# A minibinder against ATP synthase subunit epsilon

The surface this binder covered on F0F1 ATP synthase subunit epsilon from Thermosulfurimonas had two parts: an exposed strand edge, and a long helix bearing leucines and methionines among arginines. The 73-residue binder paired a short strand with the first and laid two helices over the second. None of these binders was made or assayed, so all structures and binding effects are predictions.

Target: MVRAHERAHLAAGGELVISGPHYVYRRGPDGRLYAVGGDVVIDTSGVPGDPEATLRKAERIIRAALAPLNPSPQDLRVALRAQMMAMQARLEVARERMEEGHAYRA

Starting binder: EIERLKSPFKNSKEEEREIAELIFFIRVLLQLQSLANMLKSTPRDPEEKQEQLEEIEEIARRFMEQVKDFVQD

Predicted structure:
Amino acid sequence: MVRAHERAHLAAGGELVISGPHYVYRRGPDGRLYAVGGDVVIDTSGVPGDPEATLRKAERIIRAALAPLNPSPQDLRVALRAQMMAMQARLEVARERMEEGHAYRA
Amino acid sequence: EIERLKSPFKNSKEEEREIAELIFFIRVLLQLQSLANMLKSTPRDPEEKQEQLEEIEEIARRFMEQVKDFVQD
Repeated sequence: MVRAHERAHLAAGGELVISGPHYVYRRGPDGRLYAVGGDVVIDTSGVPGDPEATLRKAERIIRAALAPLNPSPQDLRVALRAQMMAMQARLEVARERMEEGHAYRA
Repeated sequence: EIERLKSPFKNSKEEEREIAELIFFIRVLLQLQSLANMLKSTPRDPEEKQEQLEEIEEIARRFMEQVKDFVQD
């Protein structure tokens, strides 16, 4: 159901949620309005200068995007971009640790 | 940056292919991360572990560059 799907994003997103849920309604044959679409807008920005915080936020974004039972293609694109952000953050942390190790060689 | 999370509807054949590709890309990145975690926890020579970890991370970087072009649309 559309409402349950967006509620899952909202619950898992928490403070990441900027806006939503937003529903699209269509009138059924009985004259009642039914939610036939919806969305939730989240903050997917990295944390400049803090790759460890970026990694933690990316993991939260992934959980929020994948929270519903049947993630949409857009949900999966968001999860994929967050996975890429997480991997880039991990590589940055690893590089910094390697540079620290080399700096102590005489 | 902001992103919009959406409810799925009846997927077209094009969307079904996109879903399968997206899931595949996500799995590849997770497998690379899992291998890196396994190498960090395996008892081995520290210099050899570092080299193997760097190779895994370089493969991930190259893969992410290819995927980046796919998701730019």

Position numbers below refer to the binder, while residues written like L80 belong to the target unless marked otherwise. Each mutant was built on the working design, the best one up to that point, and compared with it.

## The helical face and the chain ends

With L to M at position 22, predicted recognition of the target deteriorated. Leucine lay against P73, L76 and R77, and methionine kept these while also reaching L80. The branched, less flexible leucine may simply have fitted better, and it stayed.

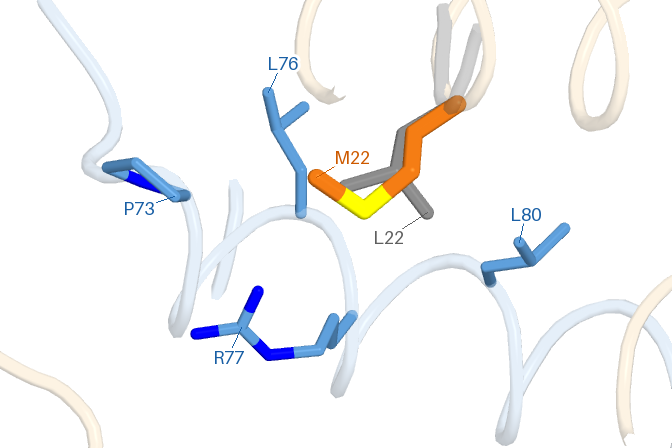
L to M at position 22 beside target P73, L76, R77 and L80, with the old side chain gray, the new one orange and target residues blue. Dashes in these pictures mark polar contacts in a single prediction; the description keeps to bonds found in a majority of the models.

The next mutant had A to L at position 36, and modelled binding was greatly enhanced. Alanine had made no steady contact, whereas leucine packed against R90 and L91. Binder K49 and L53 also met M98 and A94, although binder L30 left Q83. The larger side chain probably filled a gap and helped seat the binder farther along the target helix. This became the working design.

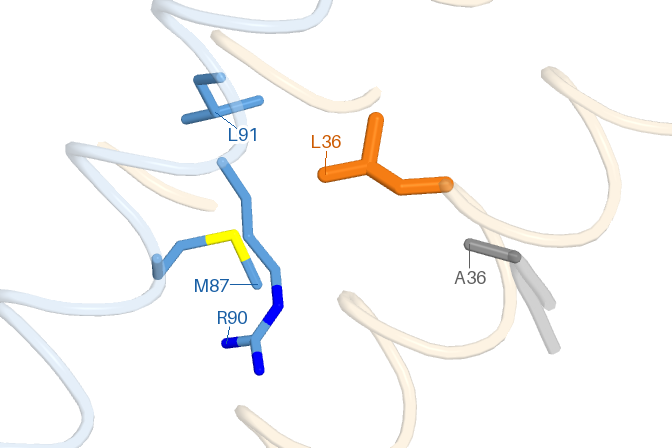
A to L at position 36, with target M87, R90 and L91.

When E to T at position 1 and V to L at position 67 went in together, predicted affinity held. Threonine still made backbone hydrogen bonds to T44 and S45. Leucine kept valine's contact with M84 but lost L80, and binder L36 shifted from L91 toward M87. Neither substitution was kept.

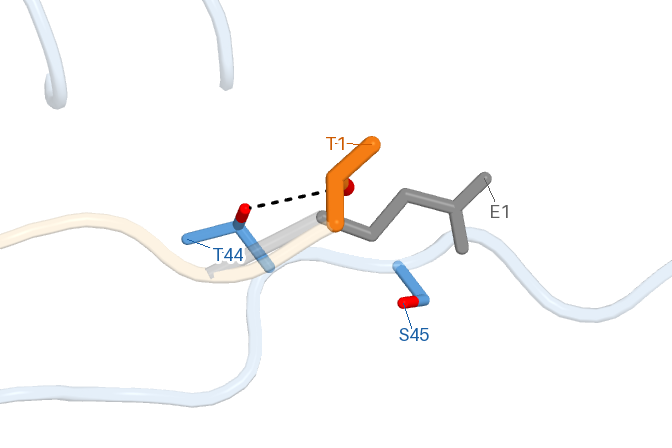
E to T at position 1, with target T44 and S45.

After D to Q at position 73, computed recognition continued essentially unaltered. Neither residue touched the target steadily at this end of the chain, and aspartate remained.

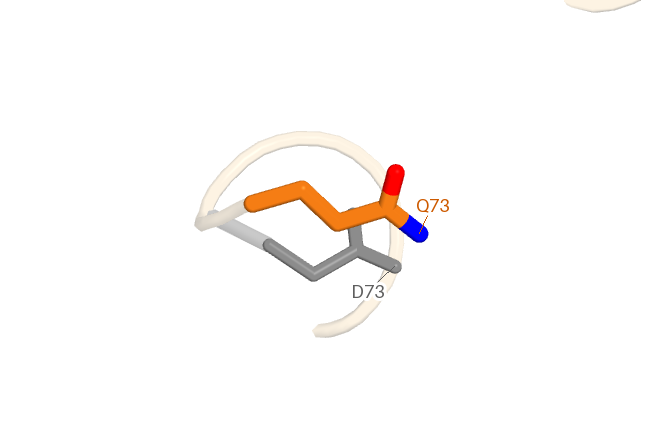
D to Q at position 73, with no target residue near enough to draw.

In the mutant with L to V at position 32, predicted binding was sharply diminished. Leucine had only grazed M87, while valine packed against it, as did binder L36. The contacts did not explain the loss. Valine favors helices less than leucine and may have weakened the binder's own packing, so leucine was retained.

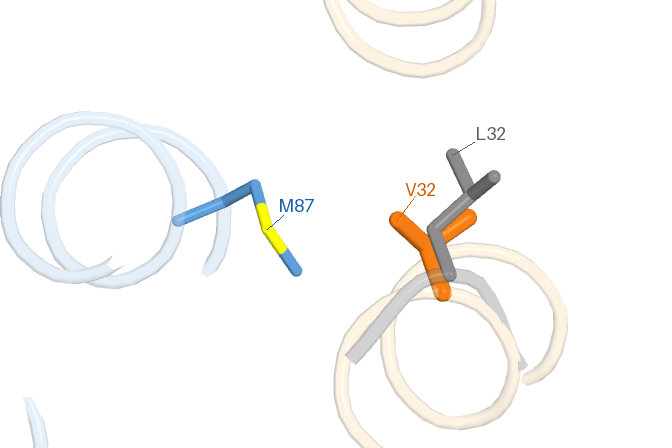
L to V at position 32, with target M87.

## The paired strand

Putting in E to S at position 1 and E to Q at position 3 raised the expected affinity. Serine kept the backbone bonds to T44 and S45 and added another to S45. Glutamine stayed paired with I42 and packed on T44 and V78, but gave up glutamate's salt bridge to R81. Shedding two negative charges near the target's D43 might have helped, though neither substitution was tried alone. Both entered the working design.

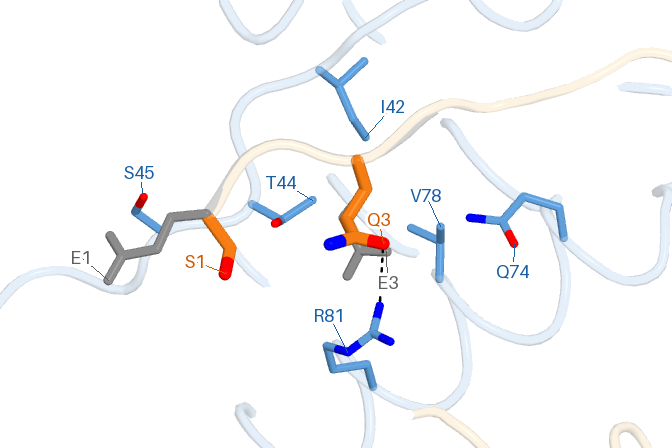
E to S at position 1 and E to Q at position 3, with target I42, T44, S45, V78 and R81.

Predicted recognition stayed level after L to F at position 5. Leucine occupied a largely hydrophobic pocket formed by H9, I42, A65 and V78. The ring additionally touched V40, A64 and D75 and kept the backbone bond to V40. The pocket apparently had room without rewarding the bulk, and leucine stayed.

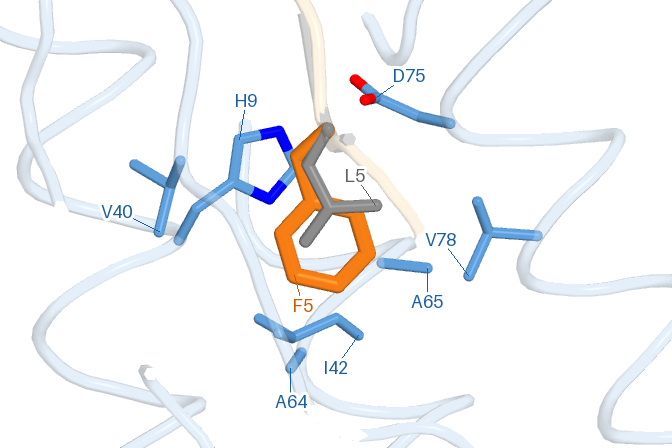
L to F at position 5, with target H9, V40, I42, A64, A65, D75 and V78.

With L to N at position 5, modelled binding was about preserved. Yet asparagine made no steady contact, and binder S1 lost backbone bonds to T44 and S45. The contacts did not account for this tie, which makes it weak evidence that the pocket welcomes a polar residue. It was not carried forward.

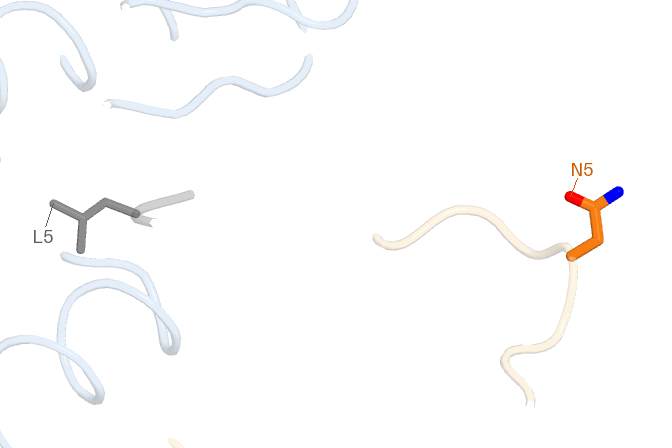
L to N at position 5, with the old binder laid onto the new pose and no target residue near enough to draw.

When I to R at position 2 was introduced, predicted affinity barely moved. Isoleucine rested on I18 and V41, and arginine kept only I18. Binder Q3 gained contact with R81, while binder S1 lost a bond to S45. Arginine's long aliphatic stem may have partly stood in for isoleucine, which was retained.

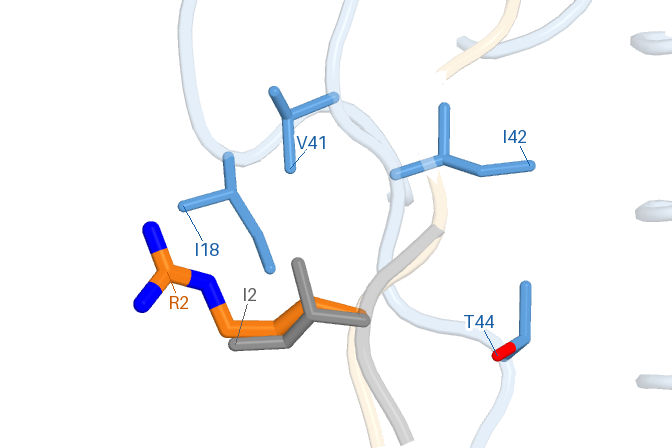
I to R at position 2, with target I18, V41, I42 and T44.

## The two helices and the strand's end

With L to H at position 29 and Q to L at position 50, computed recognition deteriorated severely. Histidine kept leucine's packing on Q83 and M84, reached M87 and hydrogen-bonded to the Q83 backbone. Position 50 only brushed the target before and after. Burying a polar ring among methionines was a plausible cost, but the two effects could not be separated. Both were dropped.

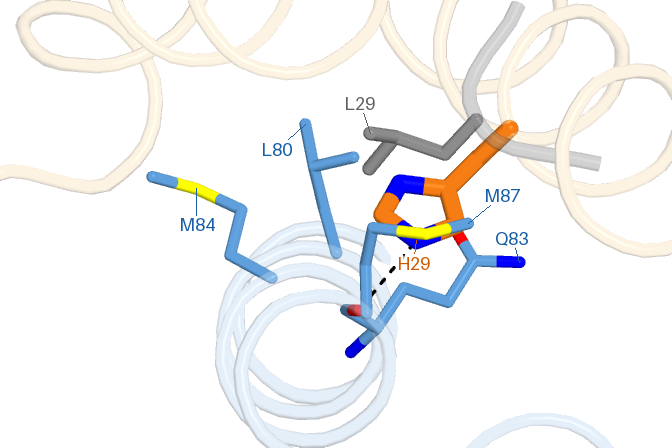
L to H at position 29, with target L80, Q83, M84 and M87.

The mutant with M to Q at position 64 preserved predicted binding. Methionine spanned M84, M87 and Q88, while glutamine touched only M84. Binder A60 left M87 as binder L32 met it, perhaps compensating. Methionine remained.

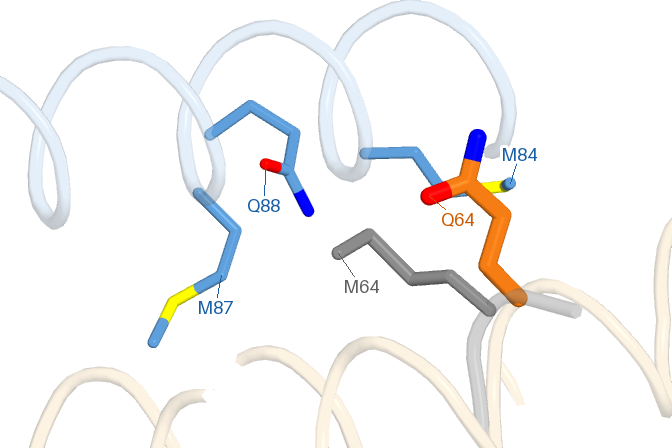
M to Q at position 64, with target M84, M87 and Q88.

Putting K to L at position 6 into the binder left expected affinity steady. The hydrogen bonds to H5, S72 and D75 came from the backbone and survived, which probably explained the tolerance. Leucine added D39 to the existing packing on Q74, but was not adopted.

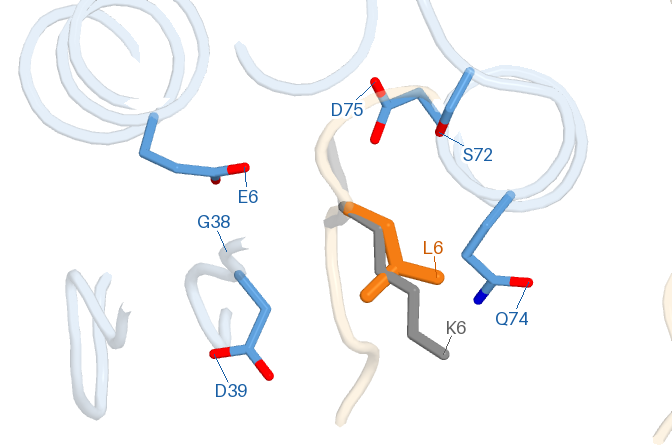
K to L at position 6, with target D39, S72, Q74 and D75.

After V to L at position 71, predicted recognition improved. Valine had packed on L80 and R81, with a backbone hydrogen bond to R81. Leucine lost that bond but extended to R77, and binder V67 and K68 gained contacts with L80 and M84. Its longer reach likely gave better coverage of L80 and the arginine stems around it. This became the working design.

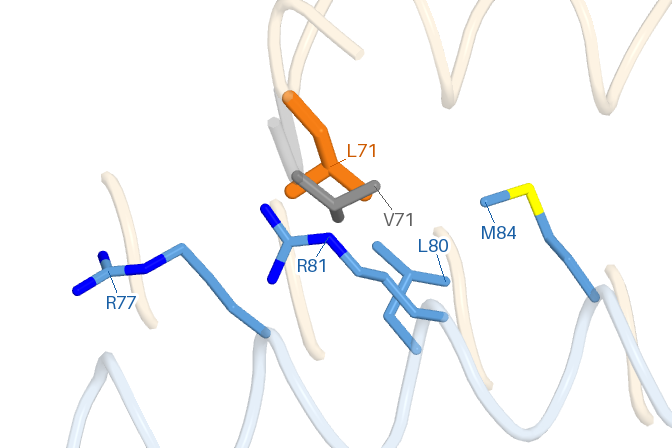
V to L at position 71, with target R77, L80, R81 and M84.

## The rim and the methionine patch

In the mutant with Q to R at position 50, modelled binding was preserved. Arginine packed on M98, which glutamine had scarcely reached. This peripheral contact seemed to be worth little, and glutamine stayed.

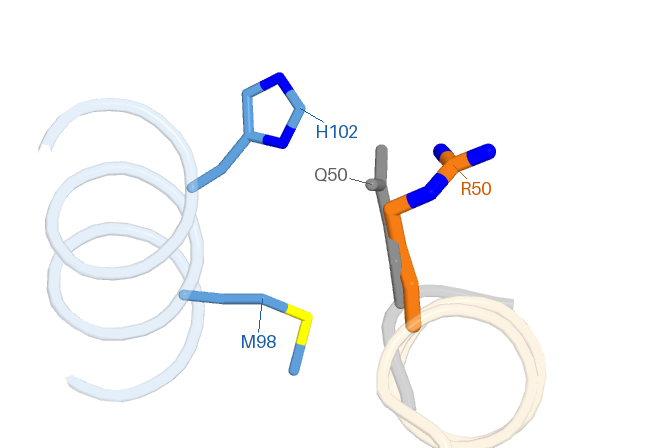
Q to R at position 50, with target M98 and H102.

When S to H at position 1 went in, predicted affinity held. The bonds to T44 and S45 were unchanged, as fits a position gripping through its backbone. Serine was kept.

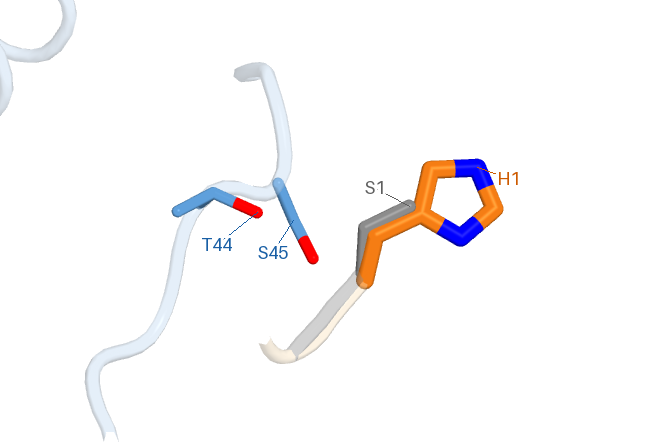
S to H at position 1, with target T44 and S45.

Computed recognition was much the same after P to L at position 46. Proline had no steady contact, whereas leucine reached H102, and binder E15 lost touch with P73. Extending the rim brought no apparent benefit, so proline remained.

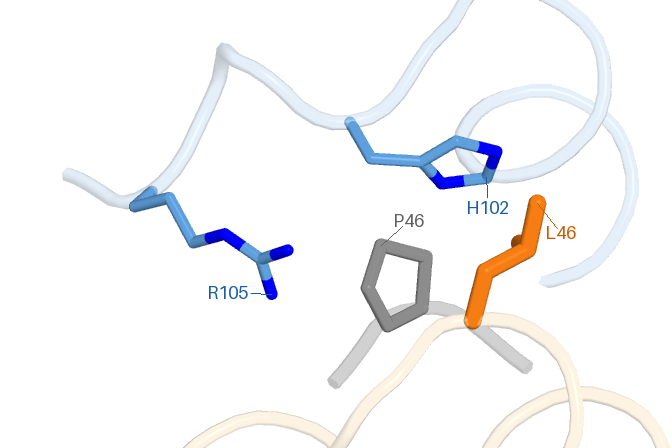
P to L at position 46, with target H102 and R105.

With K to L at position 49 and M to H at position 64, predicted binding was preserved. Leucine packed on M98 as lysine had. Histidine kept M84, lost M87 and hydrogen-bonded to Q88, while binder L32 and L36 picked up M87, possibly covering the gap. Neither was adopted.

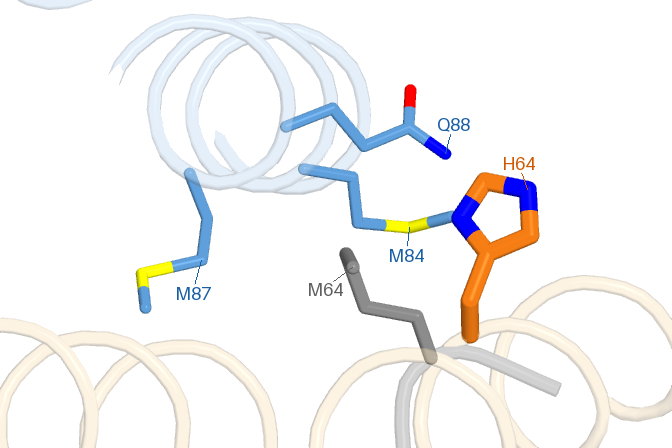
M to H at position 64, with target M84, M87 and Q88.

## What this target wants from a binder

The best design carried E to S at position 1, E to Q at position 3, A to L at position 36 and V to L at position 71. It was predicted to bind far better than the start, with a confidently modelled interface.

Final binder: SIQRLKSPFKNSKEEEREIAELIFFIRVLLQLQSLLNMLKSTPRDPEEKQEQLEEIEEIARRFMEQVKDFLQD

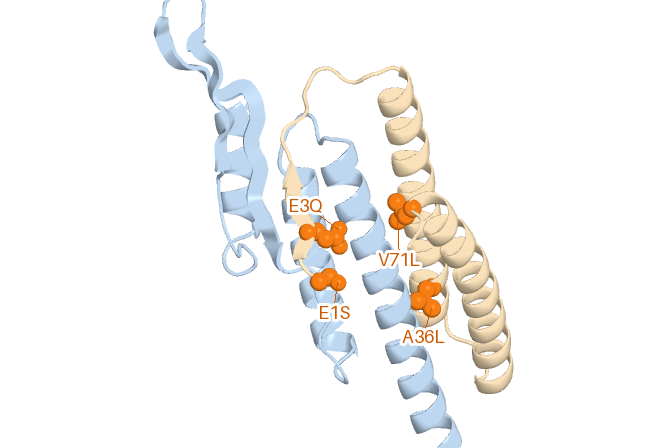
The final complex, with the target pale blue, the binder pale orange and side chains that differ from the start as orange spheres.

The predictions favored a binder whose positions 1 to 7 made backbone hydrogen bonds along G38 to S45 and nearby residues. Side chains there were fairly forgiving, with neutral serine and glutamine together preferred to glutamates at positions 1 and 3. Leucine or phenylalanine filled the pocket at position 5, and binder R4 formed a salt bridge with D39.

On the target helix, the predictions favored leucine at position 36, against R90 and L91, and at position 71, against R77, L80 and R81. Between them, hydrophobic residues at positions 19, 22, 25, 26, 29, 64 and 67 covered the stripe from P73 to M87, though position 64 tolerated polar replacements.

The substitutions to avoid, according to the predictions, were methionine at position 22, valine at position 32, and histidine at position 29 combined with leucine at position 50. Each of those mutants gained contacts and still fared worse, and added rim contacts at positions 46 and 50 brought no predicted gain.